# Minibinder variants against the eIF4A ATP-binding domain

The target was the helicase ATP-binding domain of the ATP-dependent RNA helicase eIF4A from *Lodderomyces elongisporus*.

Target sequence: ILPITEGRDVLAQAQSGTGKTATFTISALQRIDENEKSTQALILAPTRELALQIKNVITSIGLYLNVTVHASIGGTSMSDDIEAFKSGVQIVVGTPGRVFDMIERRYFRTDKVKMFILDEADEMLSSGFKEQIYNIFRLLPETTQVVLLSATMPQDVLEVTTKFMNNPVRI

Starting binder: GKRPFTRADLDAYVALMIAAIENGDFDEFEEIQIEFAMALPDSPNVTNDEFEKIMEALEARLESSPNFDEFLAQFRERRRRRRQQ

Here is the predicted structure of the unmutated complex.
Amino acid sequence: ILPITEGRDVLAQAQSGTGKTATFTISALQRIDENEKSTQALILAPTRELALQIKNVITSIGLYLNVTVHASIGGTSMSDDIEAFKSGVQIVVGTPGRVFDMIERRYFRTDKVKMFILDEADEMLSSGFKEQIYNIFRLLPETTQVVLLSATMPQDVLEVTTKFMNNPVRI
Amino acid sequence: GKRPFTRADLDAYVALMIAAIENGDFDEFEEIQIEFAMALPDSPNVTNDEFEKIMEALEARLESSPNFDEFLAQFRERRRRRRQQ
């Protein structure tokens, strides 16, 4: 929890299904400025089910904190995303392809994003999302904190750490 | 393991949260919120529609507490101070 809340880049090697969801969602909520309505945190997950699960955890813990969260996931109507982004979404959770599509179409801006979290990075990079993830990295401010969670450290994960992270705390 | 999230589970969390509100115990309220949040993702019977209904029911019951408005104002100010530090 402490390294994430301190704004350091973090590389976490952890088994799926532990308490890691609570850890990074609490940390993200702590860093949100409720008075800034544009997107400040972006969280990617490999599946629609995991993205919705993360969104619900954030909603529950963040109840009464005046923080808005939206799940932007592939295979659903884009009209719900478009409507949510018009109102302003401070935390976006989603799958890489849909999230990149929304950024590319300019439905939400990335210039205020200060936290980018990759959950199950090994799965996302191995299942065909590498290009979308790299493109999202290139659209984020250089000052964005990167938190990468992965059960394994294959070459594609190590490449991300080398190219996009700055002296990460390893846990 | 996985077990269904029941009406009795919701009632228990609501009672705990209301007690924390009545006592002005912000740390206890936060701990209960985290436990509540983690109980829902592990439940086989909670869909997104059911999640929304559960949250609406929780909010209605907490917001009916006579101490809620004062507790909430202090809870948000406490978070703001911690975030700035």

All structures and effects on binding were computed predictions, not measurements.

## Across binder helices 2, 3 and 4

Variant 1 combined I34M, L62M and F75M, which sharply lowered predicted binding. In the starting design, I34 had rested against target I26 and I61, L62 had grazed target Y64, and F75 had leaned on target L65. Flexible methionines may have fitted these sites poorly, but the variant could not be placed reliably on the target, and the replacements could not be judged separately.

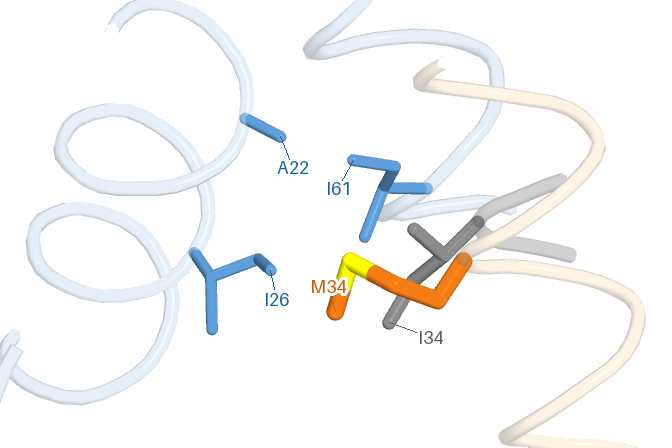
I34M near target A22, I26 and I61, with the variant laid onto the earlier design's pose, the old side chain gray, the new one orange and target residues blue. In every panel, a dashed line is a polar contact in that particular model; the description keeps to bonds found in a majority of the models.

Variant 2 carried M38Q, E63F and R79L; relative to the current lead, modelled binding deteriorated greatly. M38 had covered target A22 and V57, and E63 had hydrogen-bonded to target Y64. R79 had formed a salt bridge with target E34 and hydrogen bonds to the backbone of target L29 and I32, which leucine's side chain cannot make. No dependable pose emerged to show which change mattered.

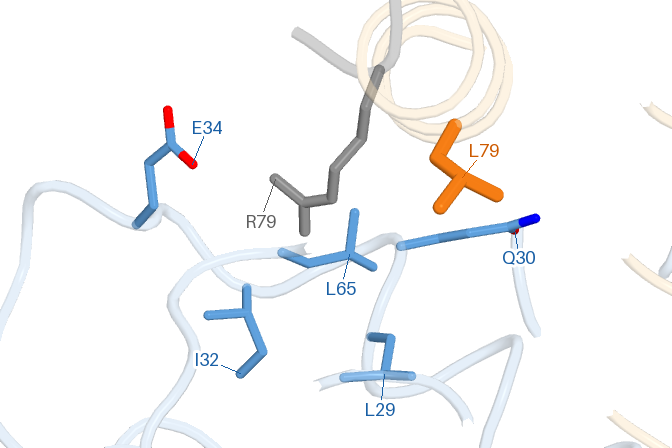
R79L with target L29, Q30, I32, E34 and L65.

In variant 3, F36I, F51Y and L58Q were predicted to destabilize the complex severely. F36 had lain against target S60 and F51 against target N56 and T59, while L58 had only brushed target L63. Losing a ring and adding polar groups may have disturbed this packing, though the binder's position was too uncertain to tell.

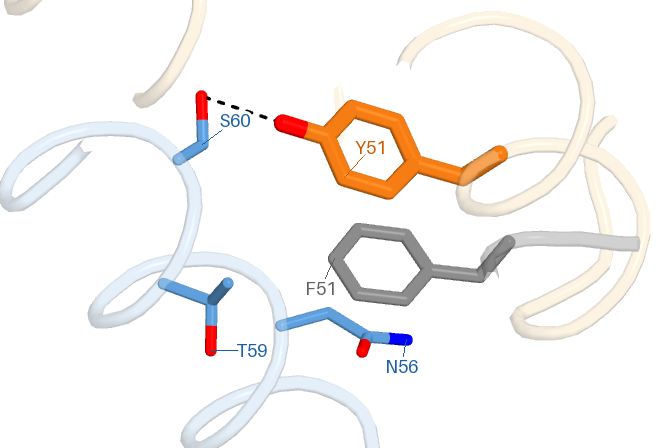
F51Y with target N56, T59 and S60.

Against the current lead, variant 4, N48D, roughly tied on predicted affinity and was not kept. N48, in helix 3, had hydrogen-bonded to target K55. The aspartate touched target L52 instead and formed no salt bridge with the lysine, suggesting that the original bond was dispensable.

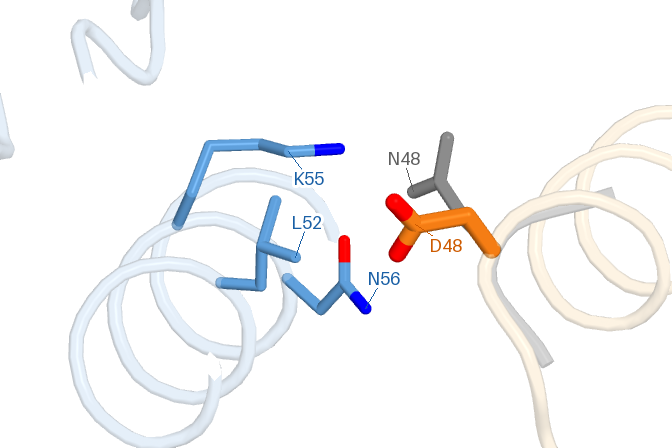
N48D with target L52, K55 and N56.

## Around target Y64 and the neighboring helix

Following F68M, variant 5 was expected to bind less tightly. Like the phenylalanine, the methionine in helix 4 contacted target Y64, but it may have supported the ring less firmly. Elsewhere, binder F29 reached that tyrosine, while binder I34 lost target I61.

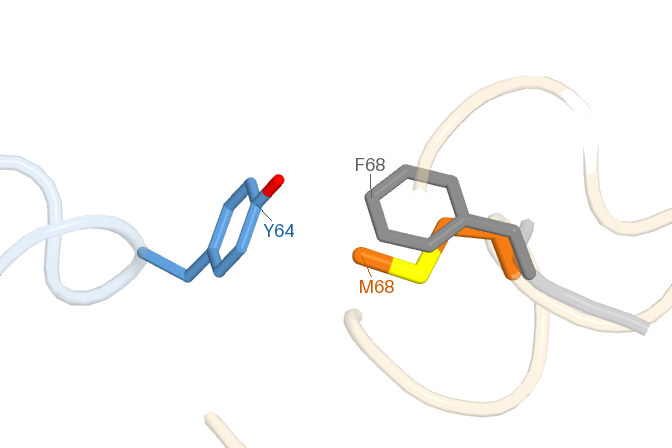
F68M with target Y64.

Owing to E63Q, the modelled complex of variant 6 weakened drastically. E63, in helix 3, had both touched and hydrogen-bonded to target Y64, and with glutamine no trustworthy pose remained. The side chains are similar in size, so the charged carboxylate, a stronger hydrogen-bond acceptor, probably mattered. This would also fit the result of variant 2, which included E63F.

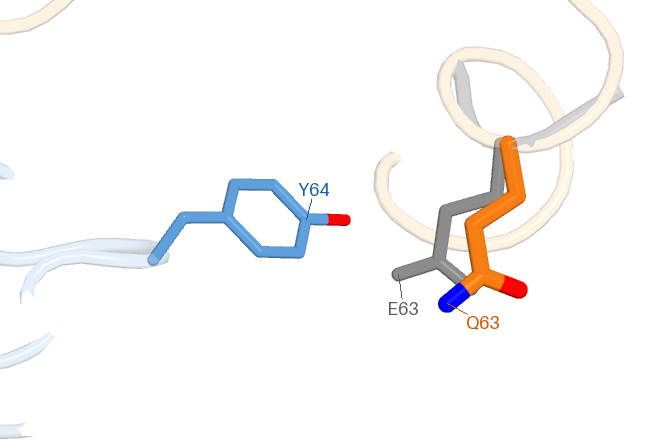
E63Q with target Y64.

In variant 7, F68Y lowered predicted binding by a wide margin. The new tyrosine kept no stable contact with the target, and binder E63 lost its hold on target Y64, although binder F29 and Q33 now touched that ring. Binder I34 again lost target I61. Together with F68M, this suggested that the site preferred an aromatic ring without a hydroxyl.

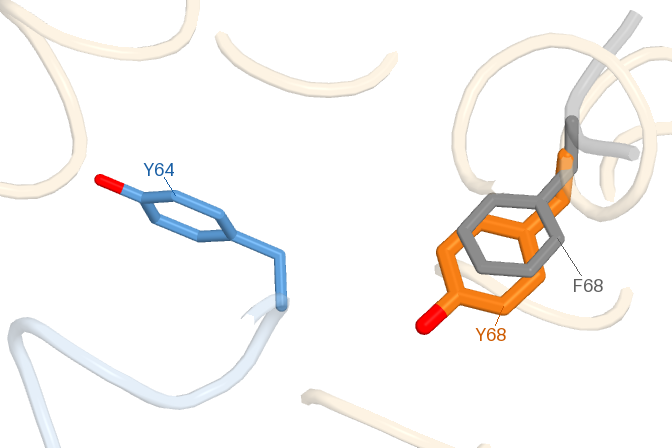
F68Y with target Y64.

Variant 8 introduced A37G, F51W and R76H, and computed binding deteriorated steeply. A37 had touched target I61, F51 had met target N56 and T59, and R76 had hydrogen-bonded to target N66 and the backbone of target Y64. Glycine can loosen a helix, tryptophan needs more room and histidine has less reach than arginine. Without a credible pose, each remained only a possible cause.

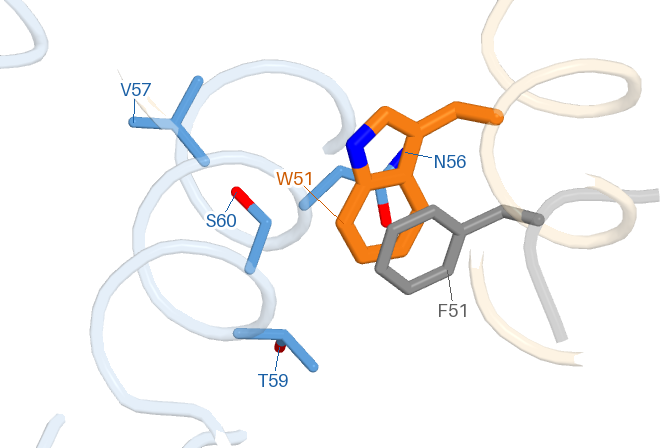
F51W with target N56, V57, T59 and S60.

The predicted outcome of F36Y, A37S and N48M, in variant 9, was a much less stable complex. The first two added hydroxyls where the binder had met target S60 and I61, and the third removed the amide that had bonded to target K55. The placement was again unreliable, leaving the cause unresolved.

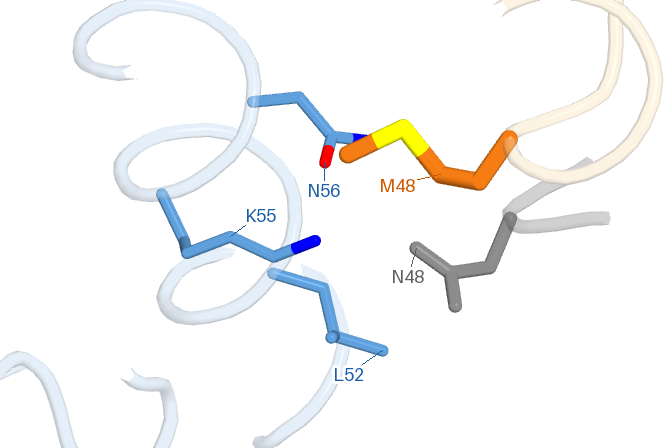
N48M near target L52, K55 and N56, with the variant laid onto the earlier design's pose.

## The target's loops and their binder partners

Variant 10, with A37S, R76Q and R83E, lost to the current lead on predicted affinity. S37 retained target I61 and added target V57. Q76 kept the backbone bond to target Y64, but neither the packing against it nor the bond to target N66. R83 had bonded to the backbone of target I32 and formed salt bridges with target D33 and E34; glutamate put a negative charge beside those acids. Repulsion was a plausible cause, though R83E was not tested alone.

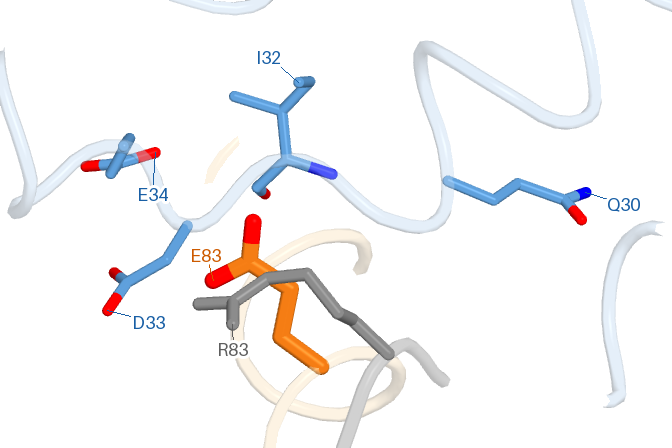
R83E with target Q30, I32, D33 and E34.

Following L62M, variant 11 was predicted to bind far less tightly. Leucine and methionine alike only skimmed target Y64, so direct contact did not explain the drop. Binder I34 lost target I61 and binder N48 lost target K55, while other contacts appeared, hinting at a shift in the helices. This replacement might have sufficed to impair variant 1.

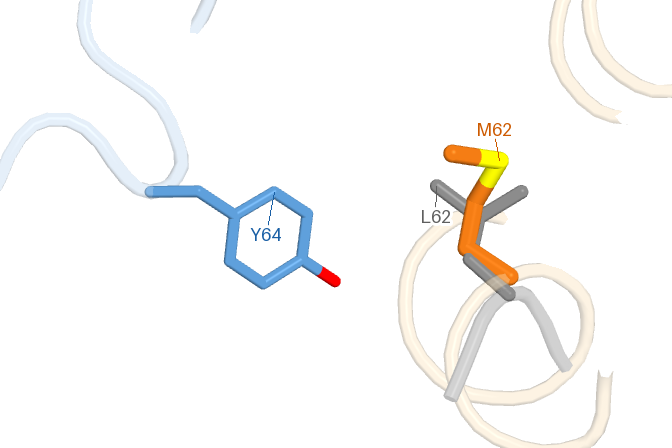
L62M with target Y64.

With L58S, the computed complex of variant 12 weakened. The leucine's faint contact with target L63 disappeared, binder F36 lost target S60, and binder F51 lost target T59. As glutamine may have done in variant 3, the polar side chain perhaps removed hydrophobic support within the binder.

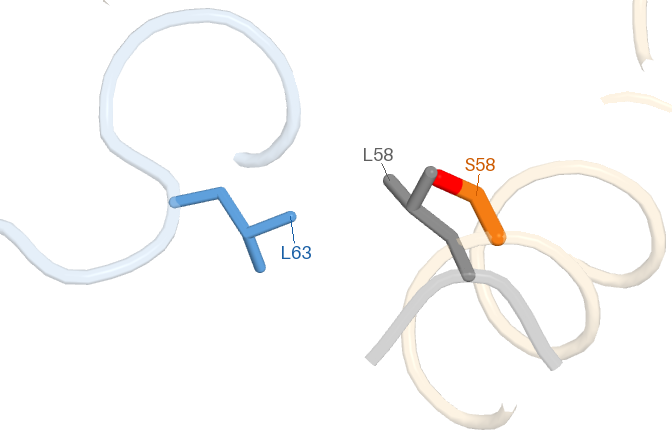
L58S with target L63.

## Helix 2 and its flanking helices

In variant 13, Q33K, M55K and E59Y greatly lowered predicted binding. Q33 had hydrogen-bonded to the backbone of target L63; lysine kept that bond and added one to the backbone of target I61. Binder Y59, like the glutamate before it, touched target L63. Binder K55 gave up methionine's contact with that leucine and bonded to target N56 and T59, while binder I34 lost target I61. The added hydrogen bonds may not have repaid the lost hydrophobic packing.

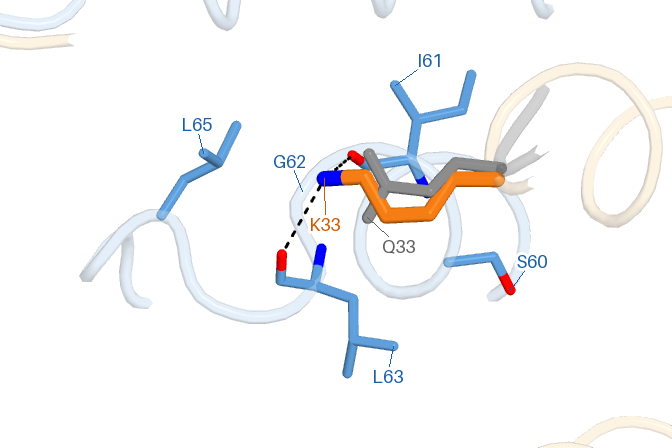
Q33K with target S60, I61, G62, L63 and L65.

Variant 14 carried P41A; relative to the current lead, modelled binding improved. The proline in helix 2 had simply rested against target Q53. Alanine kept that contact, reached target T18 and made a backbone hydrogen bond to target Q53. Unlike proline, alanine has a backbone NH and suits a helix, which may have let this segment settle closer. This variant became the current lead.

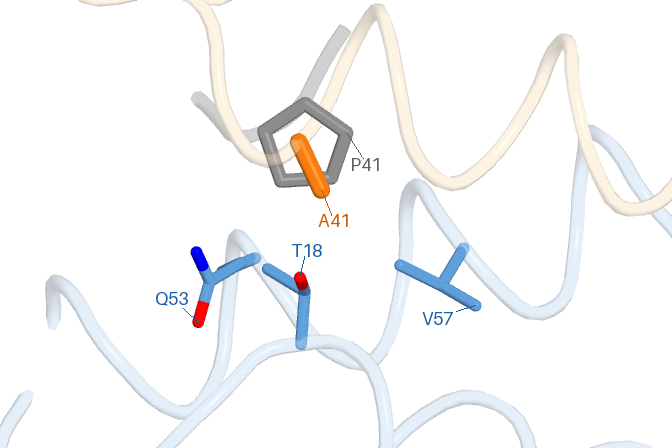
P41A with target T18, Q53 and V57.

Variant 15 added Q33K, L72V and F75L to that lead, and together they were predicted to stabilize the complex. In the P41A design, Q33 had only grazed target S60, I61 and L63. K33 lay against target I61 and L63 and hydrogen-bonded to the backbone of both. The smaller V72 and L75 preserved contact with target Y64 and L65, respectively. Binder N48 gained bonds to the backbone of target E49 and Q53, although binder R76 lost its bond to target N66. Since Q33K had also appeared in variant 13, its value may have depended on its companions, and no single replacement could be credited. All three were kept.

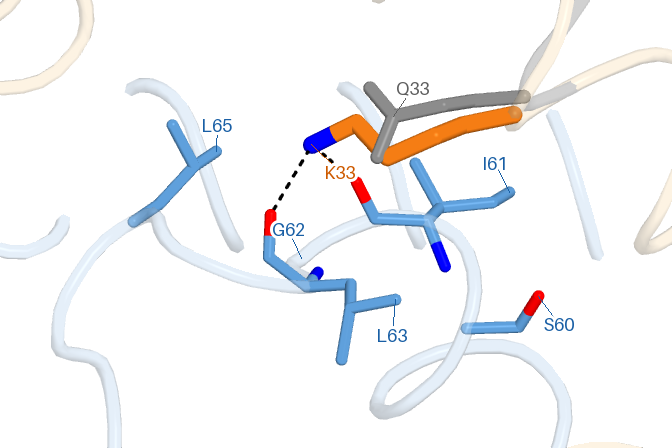
Q33K with target S60, I61, G62, L63 and L65.

## The interface as a whole

Variant 15, carrying Q33K, P41A, L72V and F75L, was the best design overall. It had a confidently modelled interface and far better predicted binding than the start.

Final binder: GKRPFTRADLDAYVALMIAAIENGDFDEFEEIKIEFAMALADSPNVTNDEFEKIMEALEARLESSPNFDEFVAQLRERRRRRRQQ

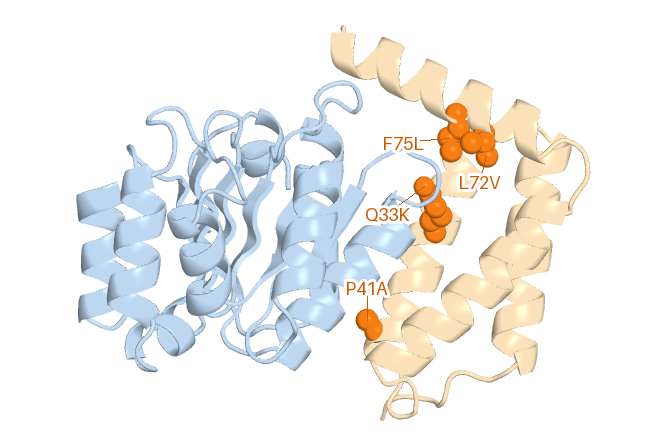
The whole final complex, with the target pale blue, the binder pale orange and side chains that differ from the start as orange spheres.

The predictions favored surrounding target Y64 with glutamate at binder position 63 and phenylalanine at 68, the best-supported preferences. The final design also placed hydrophobic side chains at binder 34, 37 and 38 against target I26, I61 and A22, at 51 and 55 along target N56 to L63, and at 72 and 75 against target Y64 and L65. Alanine was favored over proline at 41.

Among polar contacts, the predictions were consistent with lysine at binder 33 and arginine at 76 reaching the target backbone, and arginines at 79 and 83 facing the acidic target D33–E34 loop, although these positions were only changed in combinations.

They disfavored glutamine at binder 63, methionine or tyrosine at 68, methionine at 62 and serine at 58, even though the leucines at those last two positions hardly met the target. Negative charge at 83 also appeared to be worth avoiding.